# Shaping a helical minibinder against an SSCRP protein

The target was an SSCRP protein from the fungal group leotiomyceta, possibly a single domain of it.

Target sequence: MASEDFVAPLESFPTLQPAFVIKVSIAGQFPCGDIYTGSSLVGVPLGQGTLKSVAGFEPKLDMTLSHGHDWFRIDADKTHARLSVSCIISDKENRSIRLEANGVSQLTPAILGLITGSPDAKTPPFGDGIEQMTITSGHEAYKPLEGMMFACSQRFAISETGQPLAEIRVSRILCGTGDV

Its binding site combined a stretch of strand surface, a short helix and the neighbouring loops. The binder was a 73-residue minibinder that faced this site with its second and third helices.

Starting binder sequence: SDEKDRMRARMHELLEELENSDEEGAPAALSELIQLMIIFQNIIRADDDSPEIKEKLRSIQSRFQKILERLSS

In silico complex, binder last:
Amino acid sequence: MASEDFVAPLESFPTLQPAFVIKVSIAGQFPCGDIYTGSSLVGVPLGQGTLKSVAGFEPKLDMTLSHGHDWFRIDADKTHARLSVSCIISDKENRSIRLEANGVSQLTPAILGLITGSPDAKTPPFGDGIEQMTITSGHEAYKPLEGMMFACSQRFAISETGQPLAEIRVSRILCGTGDV
Amino acid sequence: SDEKDRMRARMHELLEELENSDEEGAPAALSELIQLMIIFQNIIRADDDSPEIKEKLRSIQSRFQKILERLSS
């Protein structure tokens, strides 16, 4: 009975390398109602935002959001929501990347309170949201990003001035190696 | 104004339903309340409504938060 698990050495699993941090304001919420799948759809335009690489990640990134949107879907049972994000992020020389992310977040009382404007809303700790992410750009400085895939920790947050935000910690996914 | 009064009345109905329900609650009531709260907030901001109207929304938000805390405990 106990031998039905995978028992070979735990090798060739992917690992993660911290890559960059995203912080972006939420510019609005536009409920589209309950759609044919039973989910509630909310259009979420994004506002001001930054993307900055961590030490040791290449290529170095120091960029700002030009345009972005999240198609936020609240599951019918209200336990999770699905994120579908597309952004254009540009450096100070107007070279842009396209960032696409899809993910899932638990809908905790803290997150629901933040979404509905609770005066007591507070930034929850990380742990509720995860995304996958890919990047597209033809600019030579950013072209290497097209060969990468990323995993993200995402949370909703409140700024010091009470503005709703999304904060994302992004890691590059490194392929596992070996014969097993 | 009549639209805002109807929305607030409906939100109070949904709040009462959620306050009186058990843990399985009413997923439809929760969904409708969330949508109405967001729509109402959009309308208030677009109309640049008075502090009195904004305070009525804050009261609804506070009641909703108490419901969420009960459901999480």
């Amino acid at each position: 009975m106990a031998s039905e698990d995978f028992v070979a050495p735990l090798e060739s699993f992917p690992t993660l390398q911290p890559a960059f941090v995203i912080k972006v304001s939420i510019a609005g919420q536009f409920p589209c109602g309950d759609i044919y799948t039973g989910s509630s759809l909310v259009g979420v335009p994004l506002g001001q935002g930054t993307l900055k690489s961590v030490a040791g990640f290449e290529p170095k990134l120091d960029m700002t959001l030009s345009h972005g949107h999240d198609w936020f879907r609240i599951d019918a049972d209200k336990t999770h929501a699905r994120l579908s994000v597309s952004c254009i992020i540009s450096d100070k020389e107007n070279r842009s990347i396209r960032l696409e992310a899809n993910g899932v977040s638990q809908l905790t009382p803290a997150i629901l309170g933040l979404i509905t404007g609770s005066p007591d809303a507070k930034t929850p700790p990380f742990g509720d949201g995860i995304e996958q992410m890919t990047i597209t750009s033809g600019h030579e400085a950013y072209k290497p990003l097209e060969g990468m895939m990323f995993a993200c920790s995402q949370r909703f947050a409140i700024s010091e001035t009470g503005q709703p935000l999304a904060e994302i910690r992004v890691s590059r996914i490194l392929c596992g190696t070996g014969d097993v | 104004s009549d639209e805002k009064d109807r929305m607030r009345a409906r939100m109070h109905e949904l709040l009462e339903e959620l306050e009186n329900s058990d843990e399985e609650g009413a997923p439809a009531a929760l969904s409708e309340l969330i949508q109405l709260m967001i729509i109402f907030q959009n309308i208030i901001r677009a109309d640049d409504d008075s502090p009195e109207i904004k305070e009525k929304l804050r009261s609804i938000q506070s009641r909703f938060q108490k419901i969420l805390e009960r459901l999480s405990s």

Binder helix 2 lay across target Q29, P31, D34 and K78, while helix 3 followed the target helix from P109 to T116 and the loop beyond. All structures and outcomes here came from computer predictions of the interface, and none from experiment. Each design was made from the incumbent, the best binder so far, and compared with it.

## Helix 2 across the strands and loops

The first design combined L30->F and I38->R in helix 2, and it underperformed the starting binder in silico by a wide margin. Binder L30 had rested against target K78, and I38 against target Q29 and P31. Afterwards the binder could not be placed reliably, leaving no new contacts to interpret. A charged arginine may have suited that largely nonpolar spot poorly, or the phenylalanine may have been too bulky, but the effects could not be separated. Both changes were dropped.

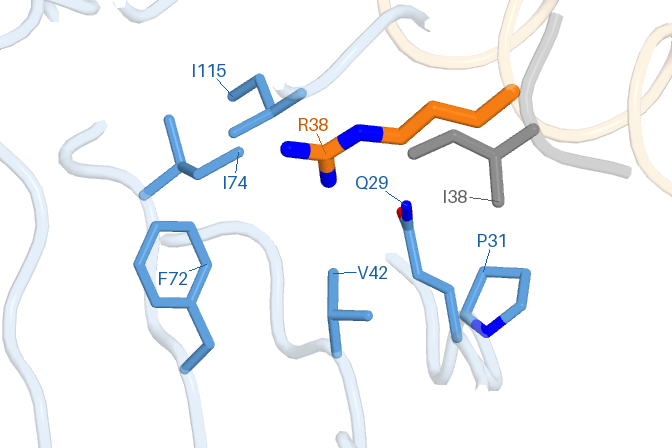
Binder I38->R, with the old side chain in gray, the new one in orange, and target Q29, P31, V42, F72, I74 and I115 in blue. The close-ups each come from a single predicted structure, whose polar contacts are dashed; the discussion ignores those that don't recur across predictions.

S31->G, also in helix 2, was predicted to improve binding. The serine had hydrogen-bonded to target D34 and S40, whereas glycine only grazed target K78. However, binder Q35 now bonded to S40, and binder P27 reached target D77. Removing the side chain may have let the helix settle more favorably, outweighing the lost bonds. This design became the incumbent.

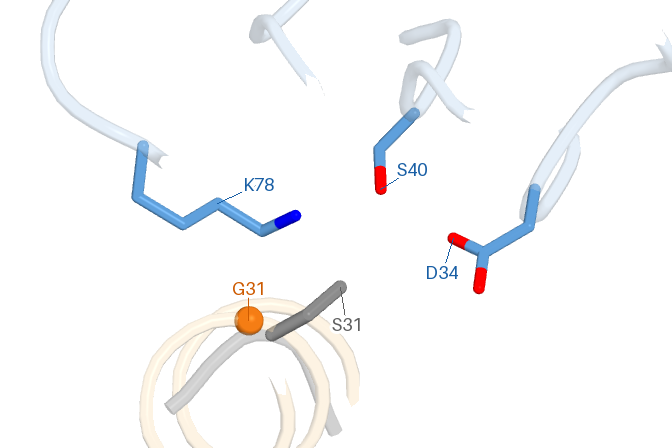
Binder S31->G beside target D34, S40 and K78.

## Facing the target helix

The next design, M37->I in helix 2, outperformed the incumbent in silico and replaced it. Both side chains lay against target T116. Elsewhere, binder Q65 moved its hydrogen bond from target S118 to the backbone of target P109. Isoleucine is less flexible than methionine and may have made the same contact at a lower entropic cost, though the contacts alone did not establish a cause.

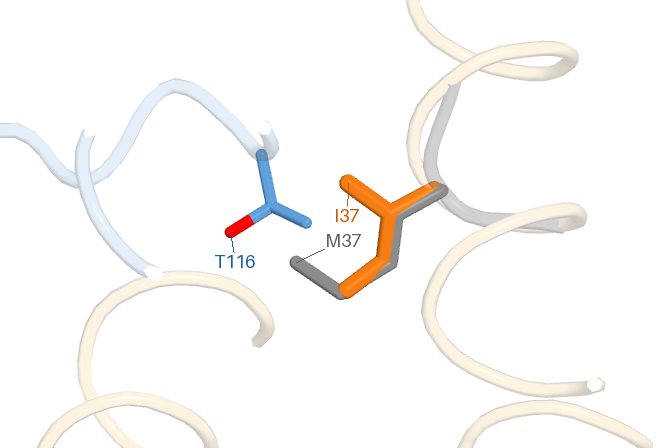
Binder M37->I next to target T116.

In helix 3, Q65->L was predicted to improve binding and was carried forward. Glutamine's bond to the target P109 backbone gave way to leucine packing against target P109, S118 and D120. Binder Q61 also gained contact with S118, and binder S62 formed a hydrogen bond to D120. A nonpolar side chain that filled this space was probably worth more than a polar one whose partner had shifted between designs.

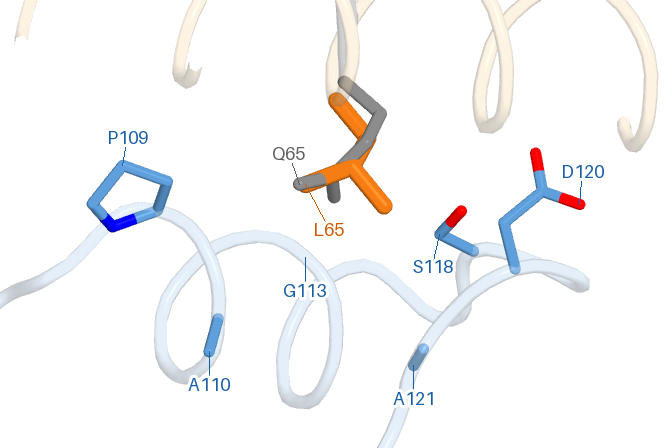
Binder Q65->L among target P109, G113, S118 and D120.

One turn further along, L68->I underperformed in silico, so leucine stayed. Either residue touched target P109 and L112, but with isoleucine, binder L65 lost its contact with P109. These isomers differ in where they branch, and branching next to the backbone may have disturbed the neighbouring fit.

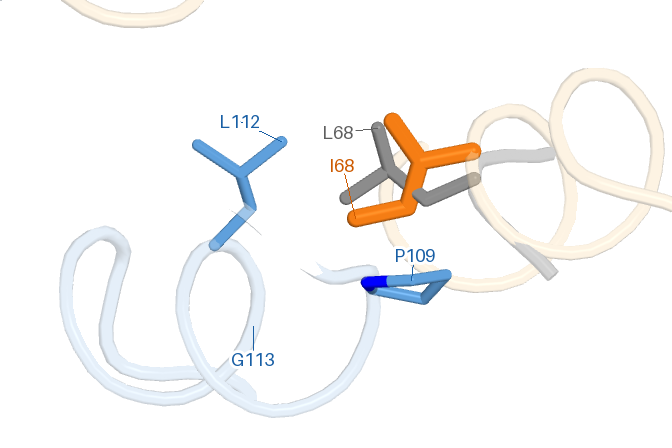
Binder L68->I facing target P109, L112 and G113.

## Around the rim of the interface

D22->G, in the loop before binder helix 2, left predicted binding about the same and was not kept. Neither residue made a persistent contact with the target, which may explain why losing the charge and loosening the backbone mattered little.

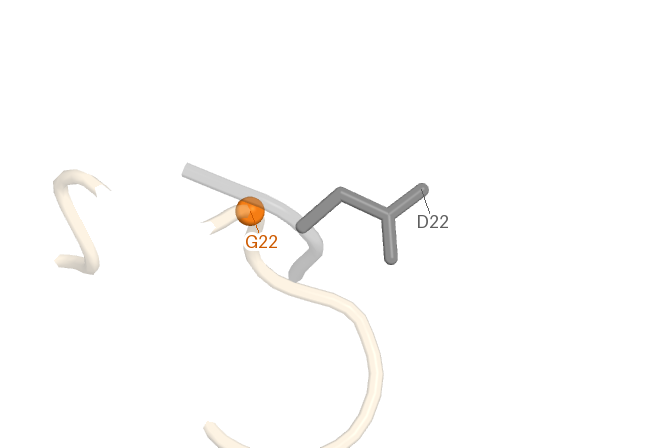
Binder D22->G, with no target residue near enough to draw.

Near the start of helix 2, P27->Q performed on a par with the incumbent in silico. Glutamine leaned on target D77 just as proline had, and its amide found no hydrogen-bond partner on the target. The incumbent stood.

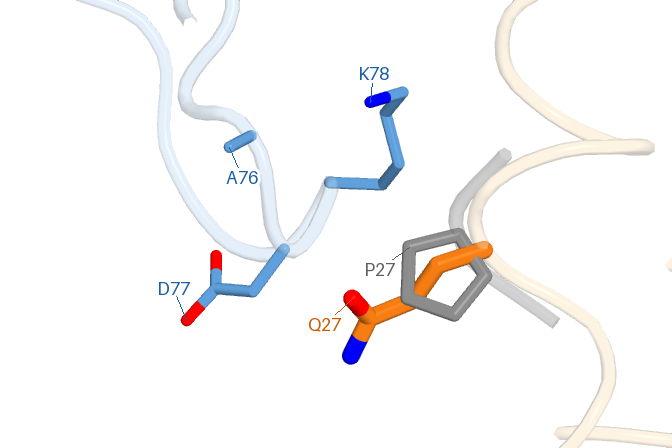
Binder P27->Q near target A76, D77 and K78.

At the other end of that helix, D47->E made no appreciable difference to predicted binding and was set aside. The change preserved the negative charge and added a methylene group, but neither acid engaged the target consistently.

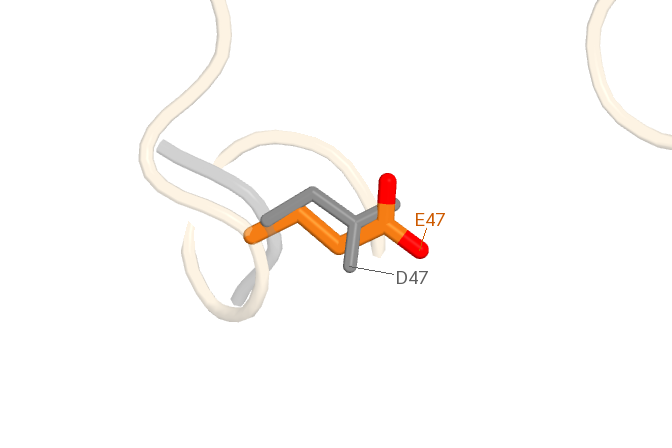
Binder D47->E, with no target residue in close range.

With R45->I, also in helix 2, the design roughly matched the incumbent in silico and was not adopted. Neither arginine nor isoleucine held a lasting target contact, so the added hydrophobic surface presumably had nothing to cover.

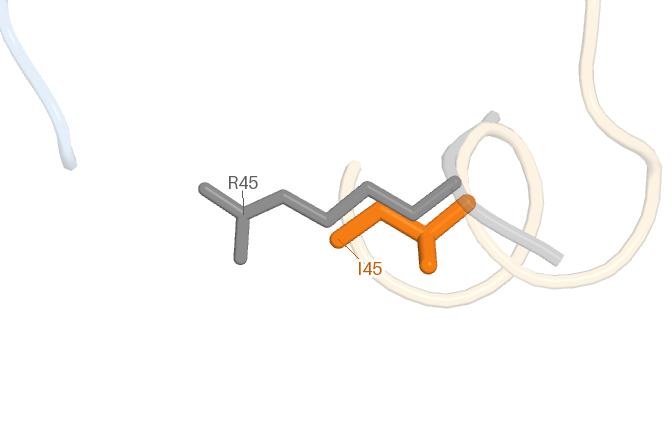
Binder R45->I, too far from the target for any of its residues to appear.

S72->A, at the end of helix 3, was predicted to leave binding essentially unchanged, and serine remained. Both small residues touched target P109, suggesting that this contact did not need the hydroxyl.

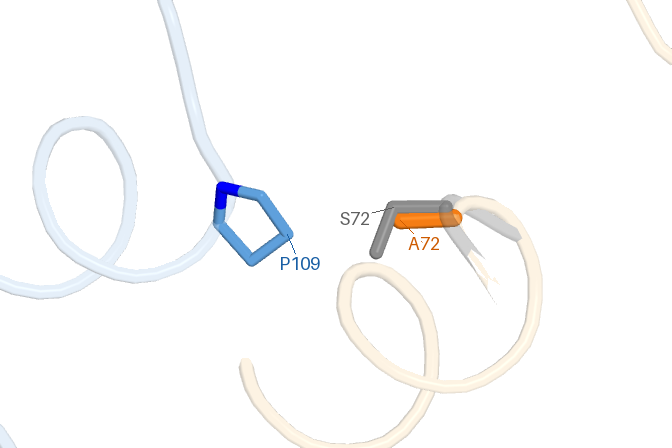
Binder S72->A alongside target P109.

## The middle of the binding face

Q61->L, in helix 3, was predicted to impair binding severely and was rejected. Glutamine had hydrogen-bonded to the backbone of target T116 and G117 while lying against G117 and S118. Leucine touched target S118 and P119, but its side chain could not make those bonds. Binder S62 also lost its bond to target D120, and binder L65 came away from target P109 and S118. A new bond from binder Q41 to the T116 backbone did not compensate.

The same substitution had helped at binder position 65. The likely difference was that Q61 satisfied backbone groups at the end of the target helix and thereby held its own neighbours in place.

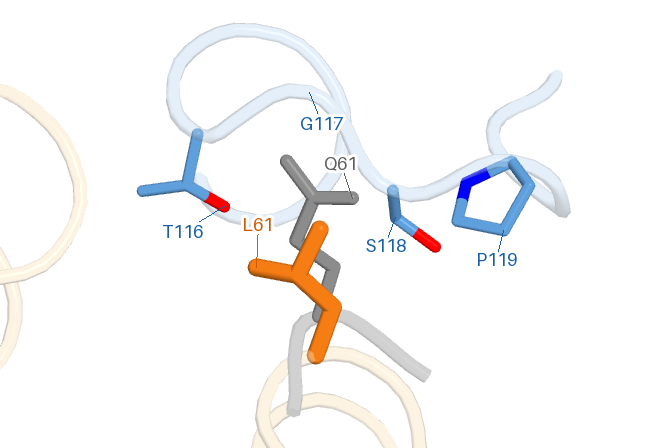
Binder Q61->L against target T116, G117, S118 and P119.

Back in helix 2, I38->M came out about level with the incumbent in silico and was not retained. Methionine preserved isoleucine's contacts with target Q29 and P31 and extended to target V42 and I115. The cost of ordering a more flexible side chain may have cancelled the benefit of that reach.

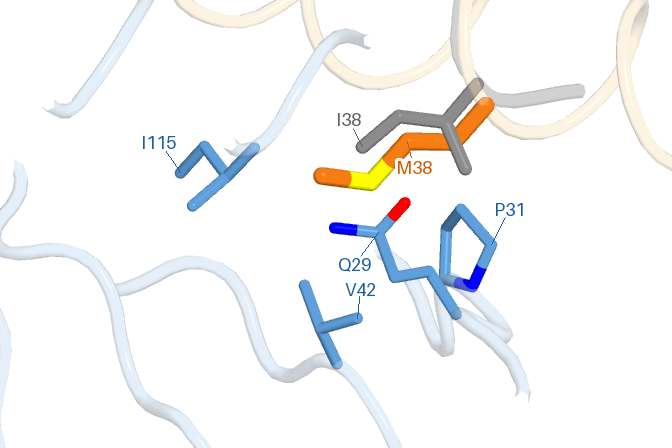
Binder I38->M with target Q29, P31, V42 and I115.

## The flanks of helices 2 and 3

In the loop joining these helices, D48->N had little effect on predicted binding, and the incumbent was unchanged. Neither the acid nor its neutral amide counterpart stayed in contact with the target, so the charge seemed unimportant to the interface.

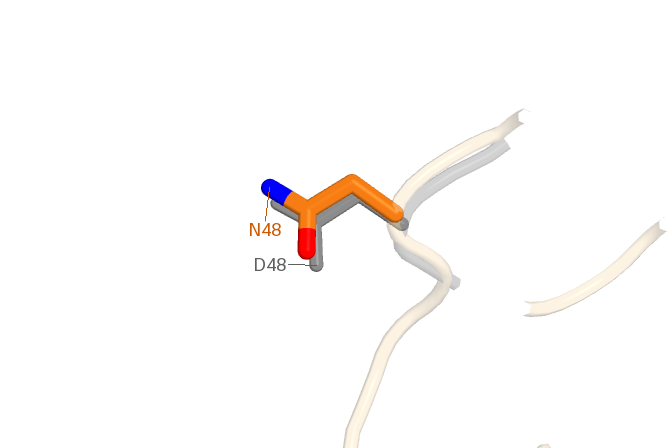
Binder D48->N, with no target residue close enough to show.

The next design paired P27->Q in helix 2 with R63->E in helix 3, and it outperformed the incumbent in silico. Binder Q27 maintained the contact with target D77 and added a hydrogen bond to the backbone of target A76. Binder position 63 had no stable target contact before or after.

Because P27->Q alone had been neutral on the same incumbent, the gain apparently required R63->E, either by itself or in combination. The charge reversal might have altered longer-range electrostatics or the binder's own helix packing, but it was never tried alone. Both changes were carried forward.

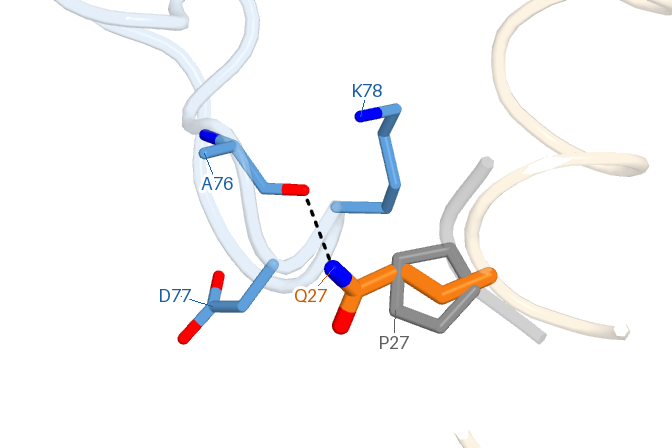
Binder P27->Q, from the paired design, beside target A76, D77 and K78.

L68->F, in helix 3, heavily underperformed the new incumbent in silico and was discarded. Phenylalanine kept leucine's contacts with target P109 and L112 and added target T108, but distant contacts shifted. Binder Q27 moved its backbone partner from target A76 to D77 and touched target K78, while binder I34 met target I74. Binder Q35 lost its bond to target D34, and binder S62 left target P119. The larger ring may have levered the whole binder into a poorer position.

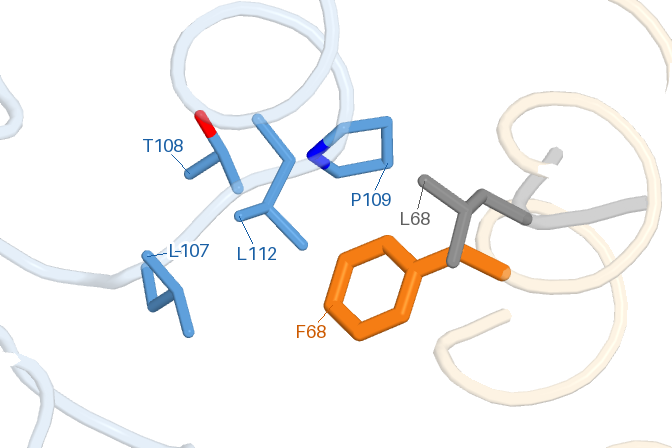
Binder L68->F near target L107, T108, P109 and L112.

## What this target wanted from a binder

The best design overall carried P27->Q, S31->G, M37->I, R63->E and Q65->L. It far outperformed the starting binder in silico, and its interface was modelled with confidence.

Final binder sequence: SDEKDRMRARMHELLEELENSDEEGAQAALGELIQLIIIFQNIIRADDDSPEIKEKLRSIQSEFLKILERLSS

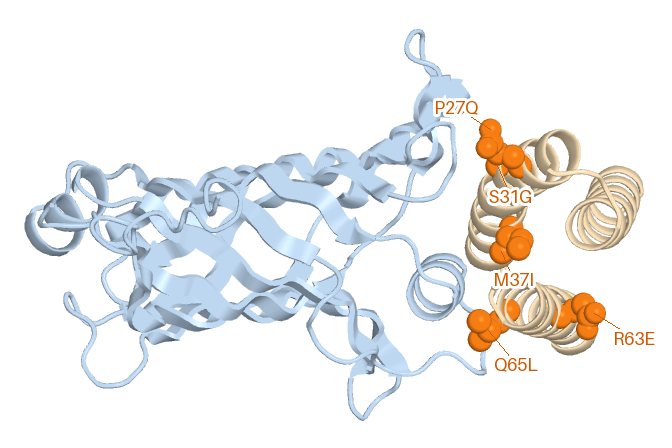
The final complex, with the target in pale blue, the binder in pale orange and side chains that differ from the start as orange spheres.

Along the target helix, the predictions favored closely fitted aliphatic side chains: binder I37 on target T116, L65 between target P109 and the following loop, and L68 on target P109 and L112. Beside these, they favored glutamine at binder position 61, bonding to the backbone of target T116 and G117. Binder I34 and F64 also covered T116, although neither was varied.

On helix 2, the predictions favored glycine over serine at position 31 and accepted either isoleucine or methionine at 38. Binder Q35 and N42, both unvaried, supplied hydrogen bonds to target D34 and the Q29 backbone, respectively. Binder Q27 was favored only in company with E63.

The changes to avoid, by these predictions, were leucine at binder position 61, isoleucine or phenylalanine at 68, and the pairing of L30->F with I38->R. Single changes at binder positions 22, 45, 47, 48 and 72 offered no clear predicted gain.